The target was a HIT domain-containing protein from Prevotella.

Target sequence: MKSDPKDCLYCQNNETLHSLMLEVTELSVSRVFIFKEQTYKGRCLVAYKDHVDDLNLLSDDNRNAFMDDVARVTRAMQKLFHPDKINYGAYSDTLEHLHFHLVPKYTGGPDFGGVFRMNPQNIYLTDGEYAQMAEALRKELE

Starting minibinder sequence: QSPRELLQMDPFDFALYFIRQMRQQGIDAAELLAQGPDAFLEALNAFQEELYREAEEEEADSQ

Structure prediction before any mutation:
């Protein structure tokens, strides 16, 4: 049974959402965010535009558009941050709104070669750095 | 759930867990949210740091 959109941070665009991440732009069928905790510099989220729990619940056209949006963000991240690898994760047992974490990794950097940590410790940027990152991503995704 | 398992929750699920834990202790996390994202993040980060400390203590106790 799908969760109620009124309990979903993405659908409500609420203060919990804004405490954790910064919205960058909207794409074809998705919203793109910078995750505020930046242990993996450039970490983004791509959330489907509507309250839908899983890839298998989308029409073929919408599923393909969503994965294309994810790939567009990947290409932007590769150009801007030059990661050695990007990890993808969709782990949300309670929040039933489809989203992917896009987690750039760097040789010699945190957790390279292993599983990324969902809630790592305490690397935050300045307001100016967030603004620069958001603008760079927005320009690449135009 | 162990500290390590809690730290692997999706960040929104983790934030909701934190809010519920504060409420069960009589602390209204919604007031922190109303003060802005920095106040909420500071409290959430303190909770997260305690979980990391607990996880390290469990590993040390098992050696």
């Amino acid at each position: 049974m799908k969760s109620d959109p009124k309990d979903c941070l993405y659908c409500q665009n609420n203060e919990t959402l804004h405490s954790l991440m910064l919205e960058v732009t909207e794409l074809s069928v998705s919203r793109v965010f910078i995750f505020k905790e930046q242990t993996y510099k450039g970490r983004c989220l791509v959330a489907y535009k509507d309250h839908v729990d899983d890839l298998n619940l989308l029409s073929d056209d919408n599923r393909n558009a969503f994965m294309d949006d994810v790939a567009r963000v990947t290409r932007a991240m590769q150009k801007l941050f030059h990661p050695d690898k990007i990890n993808y994760g969709a782990y949300s047992d309670t929040l039933e709104h489809l989203h992917f974490h896009l987690v750039p990794k760097y040789t010699g950097g945190p957790d390279f070669g292993g599983v990324f940590r969902m809630n790592p410790q305490n690397i935050y940027l300045t307001d100016g750095e967030y603004a620069q990152m958001a603008e760079a991503l927005r320009k690449e995704l135009e | 759930q162990s500290p390590r398992e809690l730290l692997q929750m999706d960040p929104f699920d983790f934030a909701l867990y934190f809010i519920r834990q504060m409420r069960q202790q009589g602390i209204d996390a919604a007031e922190l949210l109303a003060q802005g994202p920095d106040a909420f993040l500071e409290a959430l980060n303190a909770f997260q740091e305690e979980l990391y400390r607990e996880a390290e203590e469990e590993e040390a106790d098992s050696q």

All structures here were predicted, and every outcome came from comparing computed interfaces rather than from measurement.

Candidate 1 carried F12G and E49D. The binder's F12, in helix 2, had rested against target L9, T16 and L95, and its E49, in helix 4, had hydrogen-bonded to target N122. Swapping in the pair was predicted to leave a much stronger binder, which became the current lead. G12 and D49 only grazed the target, but binder D13 gained contact with target S92 and a hydrogen bond to the D93 backbone. Removing the ring may have let helix 2 settle closer to that loop, although neither mutation was tested alone.

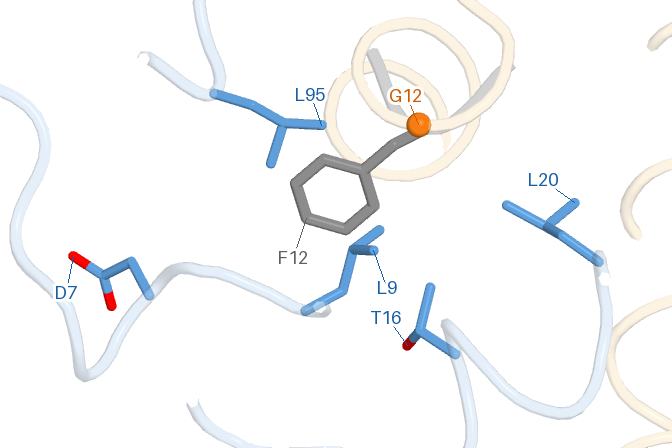
F12G near target L9, T16, L20 and L95, with the old side chain in gray, the new one in orange and target residues in blue. Dashes in these pictures mark polar contacts in a single prediction; the text counts only contacts that most of the models share.

Candidate 2 combined F14I in helix 2 with Y52A in helix 4. Binder F14 had lain against target N119, while Y52 had hydrogen-bonded to the N119 backbone and touched Q121. With these mutations, predicted binding went down sharply. I14 hardly reached N119, and A52 kept the Q121 contact without the hydrogen bond. Binder L33 and P37 also lost their contacts with the target helix. The two aromatic side chains had probably helped hold the N119 loop.

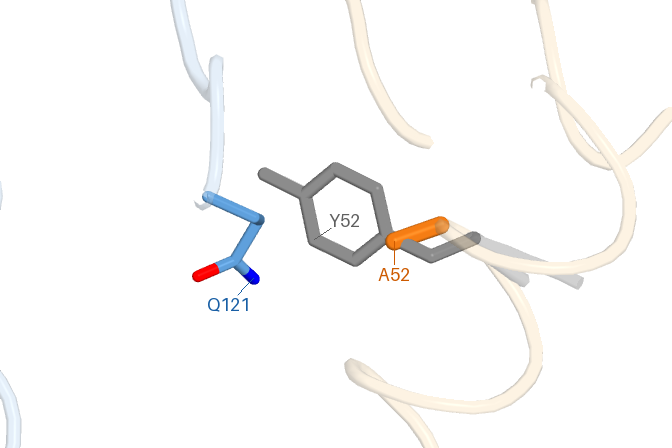
Y52A beside target Q121, with the old binder laid onto the new pose.

Candidate 3 introduced P11A and F14R, both in helix 2. Binder P11 had nestled among target F35, H101 and M118, and F14 had met N119. Binding of this variant was expected to fall far below that of the current lead. A11 retained only F35. R14 still reached N119, but binder Q48 and Y52 lost their hydrogen bonds to that loop's backbone. Alanine probably underfilled the pocket, though arginine may have shared the blame.

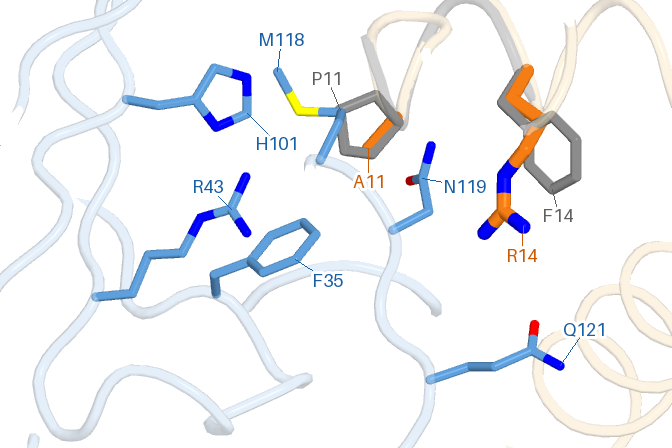
P11A and F14R among target F35, H101, M118 and N119.

Candidate 4 changed the binder by P11L and D49M. P11 had occupied the target's F35, H101 and M118 pocket, whereas D49 had only brushed Q121 and N122. What followed was a large predicted impairment. L11 touched target L20 and F35 but lost H101 and M118, and M49 contributed little contact. A larger hydrophobic side chain apparently could not reproduce the fit of the compact proline ring.

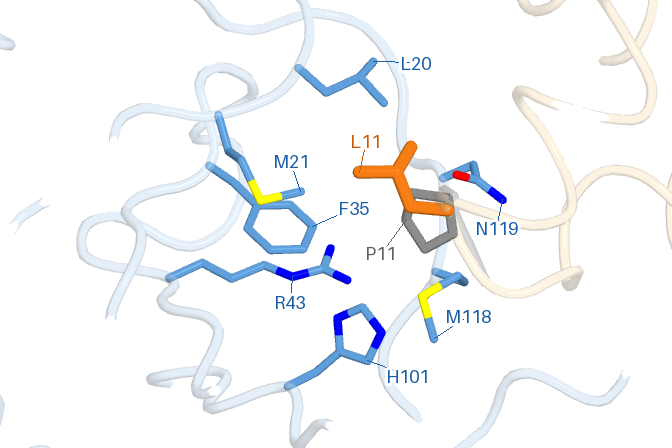
P11L with target L20, F35, H101 and M118.

Candidate 5 paired L7E in helix 1 with F14N. Binder L7 had hydrogen-bonded through its backbone to target N119, the residue that F14 also touched. With both swapped in, the binder ended up much weaker in the prediction. It could not be placed reliably on the target, so no new contacts could be read. Replacing two hydrophobic residues with polar ones may have disturbed the binder's own core as well as its hold on N119.

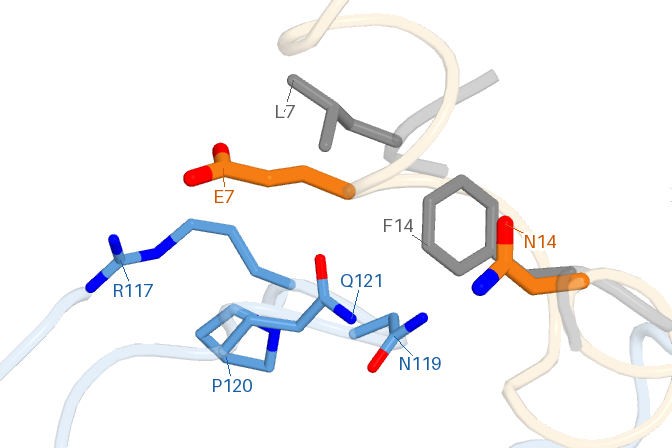
L7E and F14N near target R117, N119, P120 and Q121.

Candidate 6 carried P37F and L41F in helix 4. Binder P37 had sat against target H18 and S19, and L41 against S19 and Y124. Swapping in the phenylalanines was predicted to leave a far weaker binder. Its position on the target became uncertain. The rings may have been too bulky for this close approach to the target helix, and the loss of proline may have altered the start of helix 4.

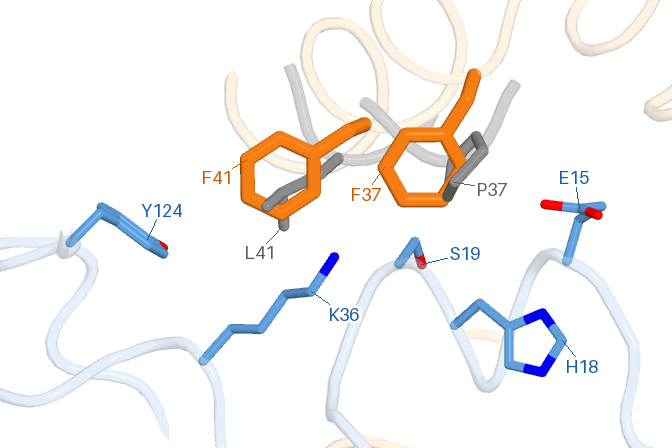
P37F and L41F with target H18, S19 and Y124.

Candidate 7 combined L7Y with D10T. L7 had made its backbone bond to target N119. Binder D10, in the loop before helix 2, had hydrogen-bonded to target H99 and H101 and touched Y91 and S92. With these mutations, modelled binding dropped steeply. No dependable binding arrangement emerged. Threonine lacks the carboxylate that had engaged the histidines, a plausible cause, although the larger residue at position 7 could also have interfered.

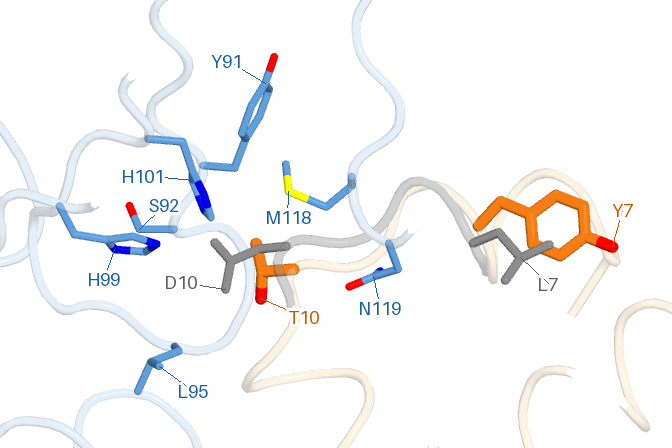
D10T and L7Y near target S92, H99, H101 and N119.

Candidate 8 introduced M9Q in the loop after helix 1 and Q48K in helix 4. Binder M9 had made a backbone hydrogen bond to target N119, while Q48 had touched N119 and bonded to the P120 backbone. Binding was expected to increase relative to the current lead, and this candidate took its place. Q9 and K48 preserved those interactions, and K48 added contact with target Q121. Binder Q8 also came to lie against target M118, bonding to its backbone and that of F116. A fuller grip on this loop probably explained the gain, which could not be assigned to either mutation.

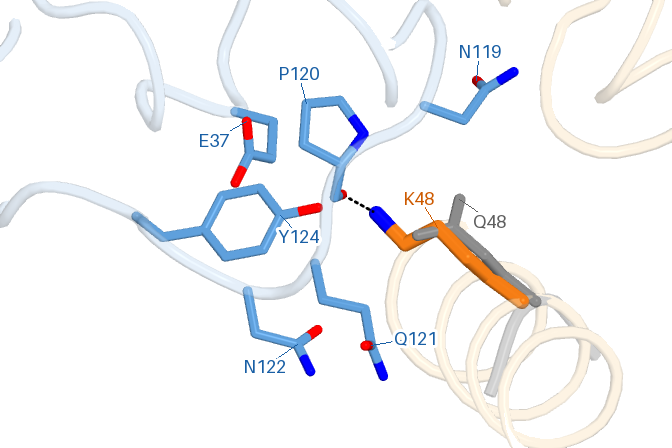
Q48K alongside target N119, P120 and Q121.

Candidate 9 changed the binder by L33K in helix 3 and F40L in helix 4. L33 had touched target E15, and F40 had touched target S19. The predicted result was impaired binding. K33 stayed against E15 without forming a salt bridge, and L40 reached both T16 and S19, but binder Q8 lost its contacts with target F116 and M118. The local contacts did not explain the decline.

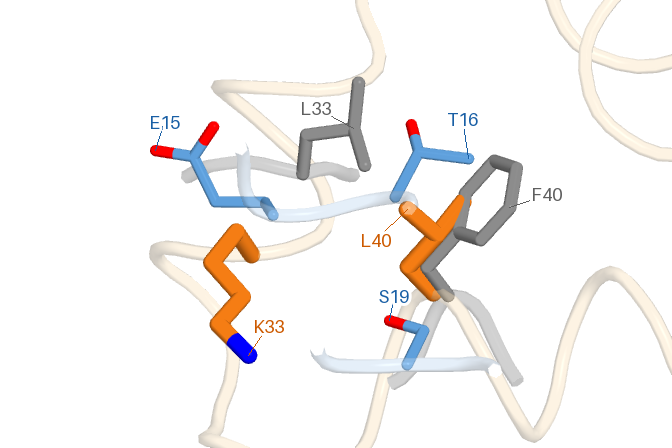
F40L and L33K facing target E15, T16 and S19.

Candidate 10 paired D10H with R20L in helix 2. Binder D10 had bonded to target H99 and H101, while R20 had only skimmed target T94. With both swapped in, the binder ended up far weaker by computation. No trustworthy complex was obtained. Histidine can form hydrogen bonds, but its larger, usually neutral ring was probably a poor substitute for aspartate against the target's histidines.

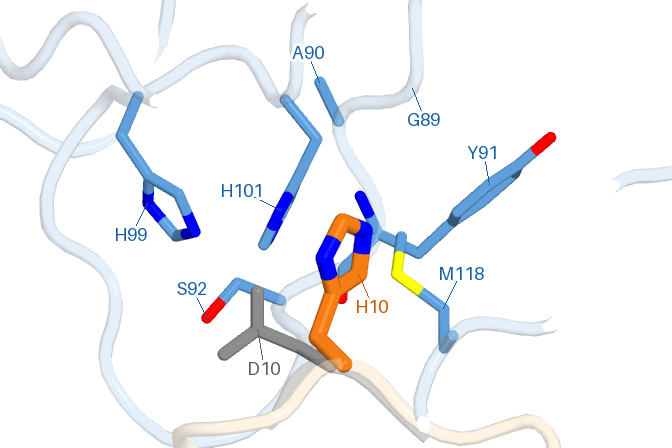
D10H near target S92, H99 and H101, with the variant laid onto the earlier design's pose.

Candidate 11 carried L6I in helix 1 together with F40L. Binder L6 had made only glancing contact with target N119, and F40 had rested on S19. Swapping these in was predicted to leave an about equally good binder, and the current lead was retained. I6 remained marginal, and L40 again met target T16 and S19, while binder Q8 and L33 lost some contacts. Leucine therefore seemed acceptable at position 40, which indirectly pointed to L33K as the liability in candidate 9.

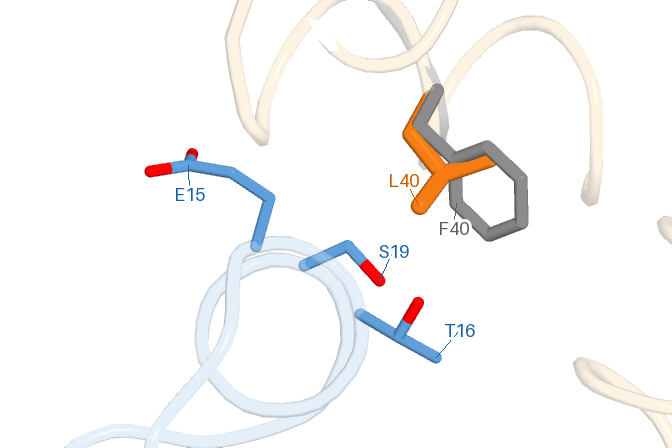
F40L beside target E15, T16 and S19.

Candidate 12 combined Q9H with F40E. Binder Q9 had bonded to target N119 through its backbone, and F40 had covered S19. With these mutations, predicted binding went down. The binder shifted on the target: H9 kept the backbone bond, but E40 found no consistent partner and Q8 lost its hold on target F116 and M118. A carboxylate likely suited position 40 less well than phenylalanine or leucine, especially with target E15 nearby.

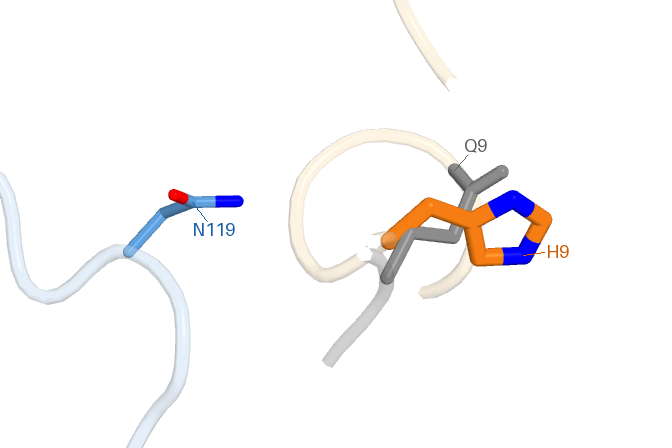
Q9H next to target N119.

Candidate 13 introduced D13Y in helix 2 and D49E. Binder D13 had hydrogen-bonded to target S92 and the backbone of D93, T94 and L95, while D49 in the current lead bonded to Q121 and N122. Binding of this variant was expected to decrease greatly. The binder moved, leaving Y13 just brushing target L22 and E49 without a stable contact. A small carboxylate can accept hydrogen bonds from neighboring backbone NH groups, an arrangement that tyrosine probably could neither fit nor replace.

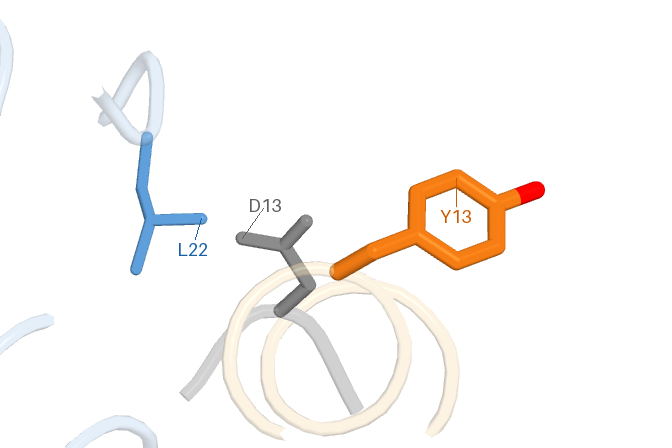
D13Y with target L22, with the old binder laid onto the new pose.

Candidate 14 changed the binder by D10F and L16I. D10 had engaged target S92, H99 and H101, and L16, in helix 2, had leaned on target L95. A severe impairment followed in the prediction. The binder again had no reliable placement. Threonine, histidine and phenylalanine at position 10 had now all accompanied this result, suggesting a need for aspartate's size and charge, although each came with a second mutation.

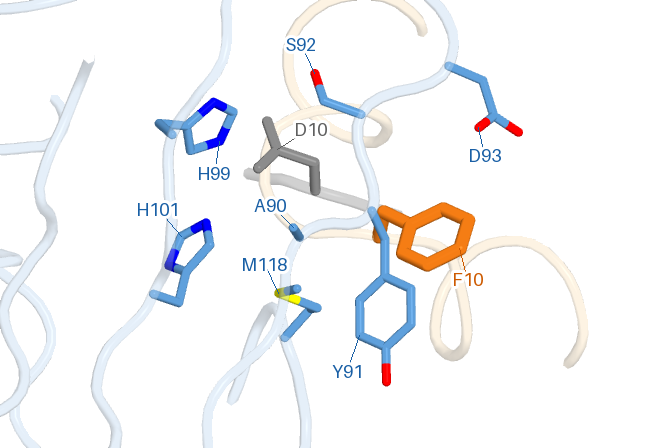
D10F near target S92, H99 and H101, with the variant laid onto the earlier design's pose.

Candidate 15 paired P37Q with D49E. Binder P37 had touched target H18 and S19, and D49 had bonded to Q121 and N122. With both swapped in, the binder ended up weaker in the model. Q37 kept proline's contacts and added hydrogen bonds to target E15 and K36, and E49 kept aspartate's partners, yet binder Q8 lost F116 and M118. Exposed hydrogen bonds compete with water and may have gained little, while proline's rigidity may have been useful.

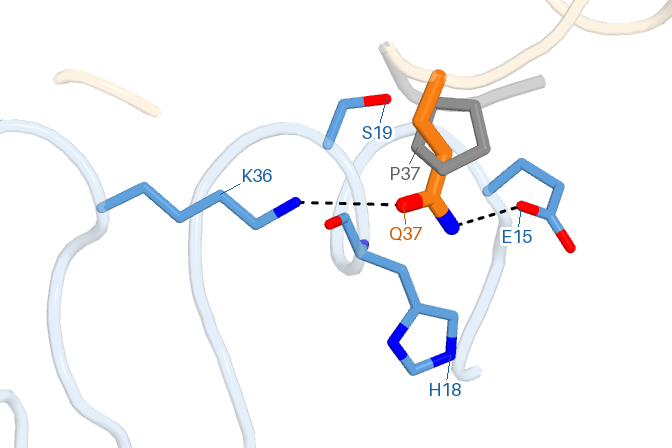
P37Q among target E15, H18, S19 and K36.

Candidate 16 carried Q8E in helix 1 and K48N. Binder Q8 had bonded to the backbone of target F116 and M118, while K48 had touched N119 and Q121 and bonded to the P120 backbone. Swapping in the pair was predicted to leave a much weaker binder. E8 scarcely touched the loop, N48 retained only Q121, and binder D49 lost its hydrogen bonds. A new salt bridge between binder D38 and target K36 did not compensate. Glutamate cannot donate hydrogen bonds to backbone carbonyls, and asparagine was probably too short to reach P120.

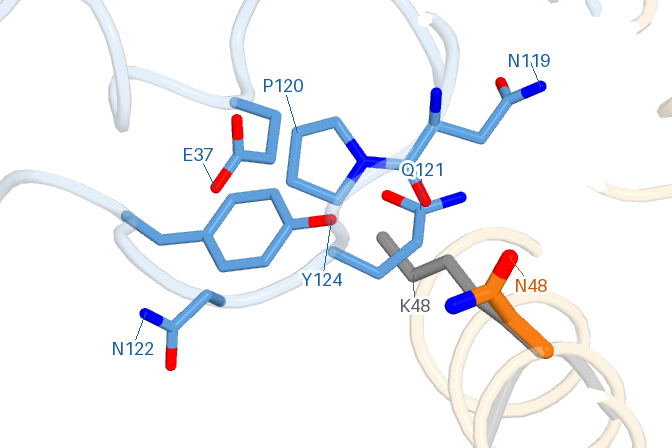
K48N alongside target N119, P120, Q121 and N122.

Candidate 17 combined P11M with L33A. Binder P11 had fitted between target F35, H101 and M118, and L33 had touched E15. With these mutations, computed binding went down. M11 kept F35 and H101 and extended to target L20 and M21, while A33 still met E15. However, both M11 and binder Q8 lost contact with M118. Flexible methionine may have adapted to the pocket better than alanine or leucine, but none of them preserved proline's contact with M118.

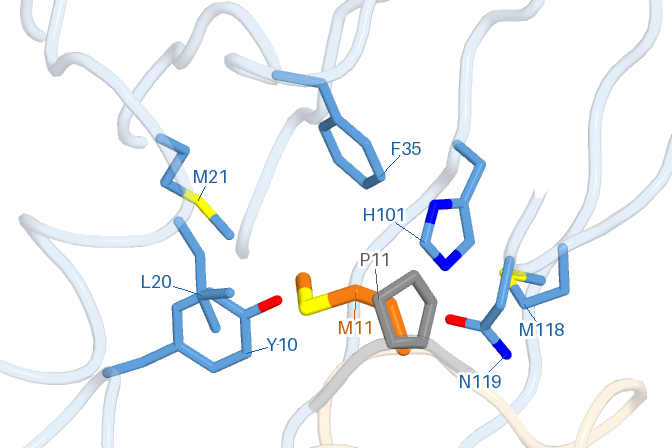
P11M with target L20, M21, F35, H101 and M118.

Candidate 18 introduced L41R and Y52E in helix 4. Binder L41 had rested on target Y124, and Y52 had touched Q121 and bonded to the N119 backbone. Binding was expected to decrease relative to the current lead. R41 still touched Y124 but brought a positive charge close to target K36, and E52 lost the hydrogen bond and most of the Q121 contact. Charge repulsion and the missing tyrosine could both have contributed.

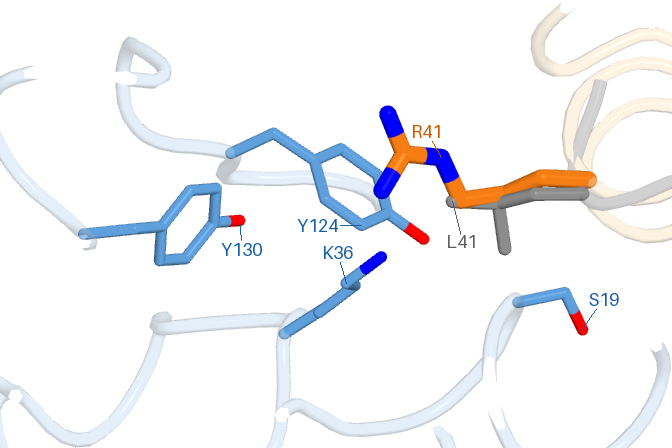
L41R near target S19, K36 and Y124.

The best design overall was candidate 8, which carried M9Q, F12G, Q48K and E49D and was predicted to bind far better than the starting binder.

Final sequence: QSPRELLQQDPGDFALYFIRQMRQQGIDAAELLAQGPDAFLEALNAFKDELYREAEEEEADSQ

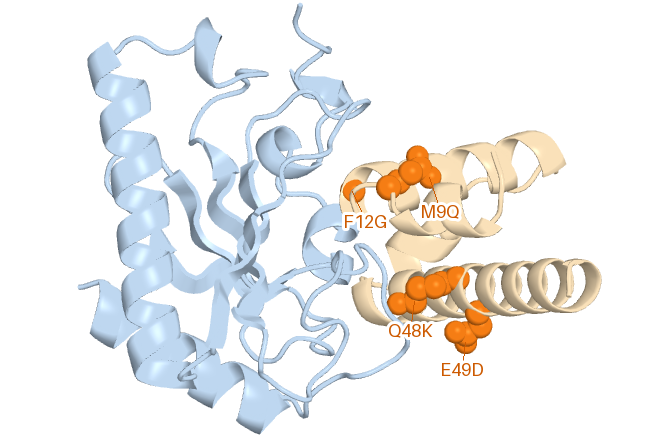
The whole final complex, with the target in pale blue, the binder in pale orange and the side chains that differ from the start as orange spheres.

Because mutations came in pairs, the preferences at single positions remained inferences. The predictions favored a compact anchor around the start of the binder's helix 2: aspartate at 10 for target H99 and H101, proline at 11 for the F35, H101 and M118 pocket, and aspartate at 13 for the S92 to L95 loop. Glycine at 12 accompanied the largest gain.

Along the target's F116 to N122 loop, they favored hydrogen-bond donors able to reach the backbone, namely binder Q8, K48 and Y52. These were supported by F14 against target N119, D49 bonding to Q121 and N122, and backbone bonds from positions 7 and 9. Against the target's E15 to S19 helix and Y124, they favored nonpolar binder residues: L33, P37, phenylalanine or leucine at 40, and L41.

The predictions argued against replacing either anchoring aspartate, resizing P11, removing the aromatics at 14 and 52, putting rings at both 37 and 41, or adding charges at 8, 33, 40 or 41.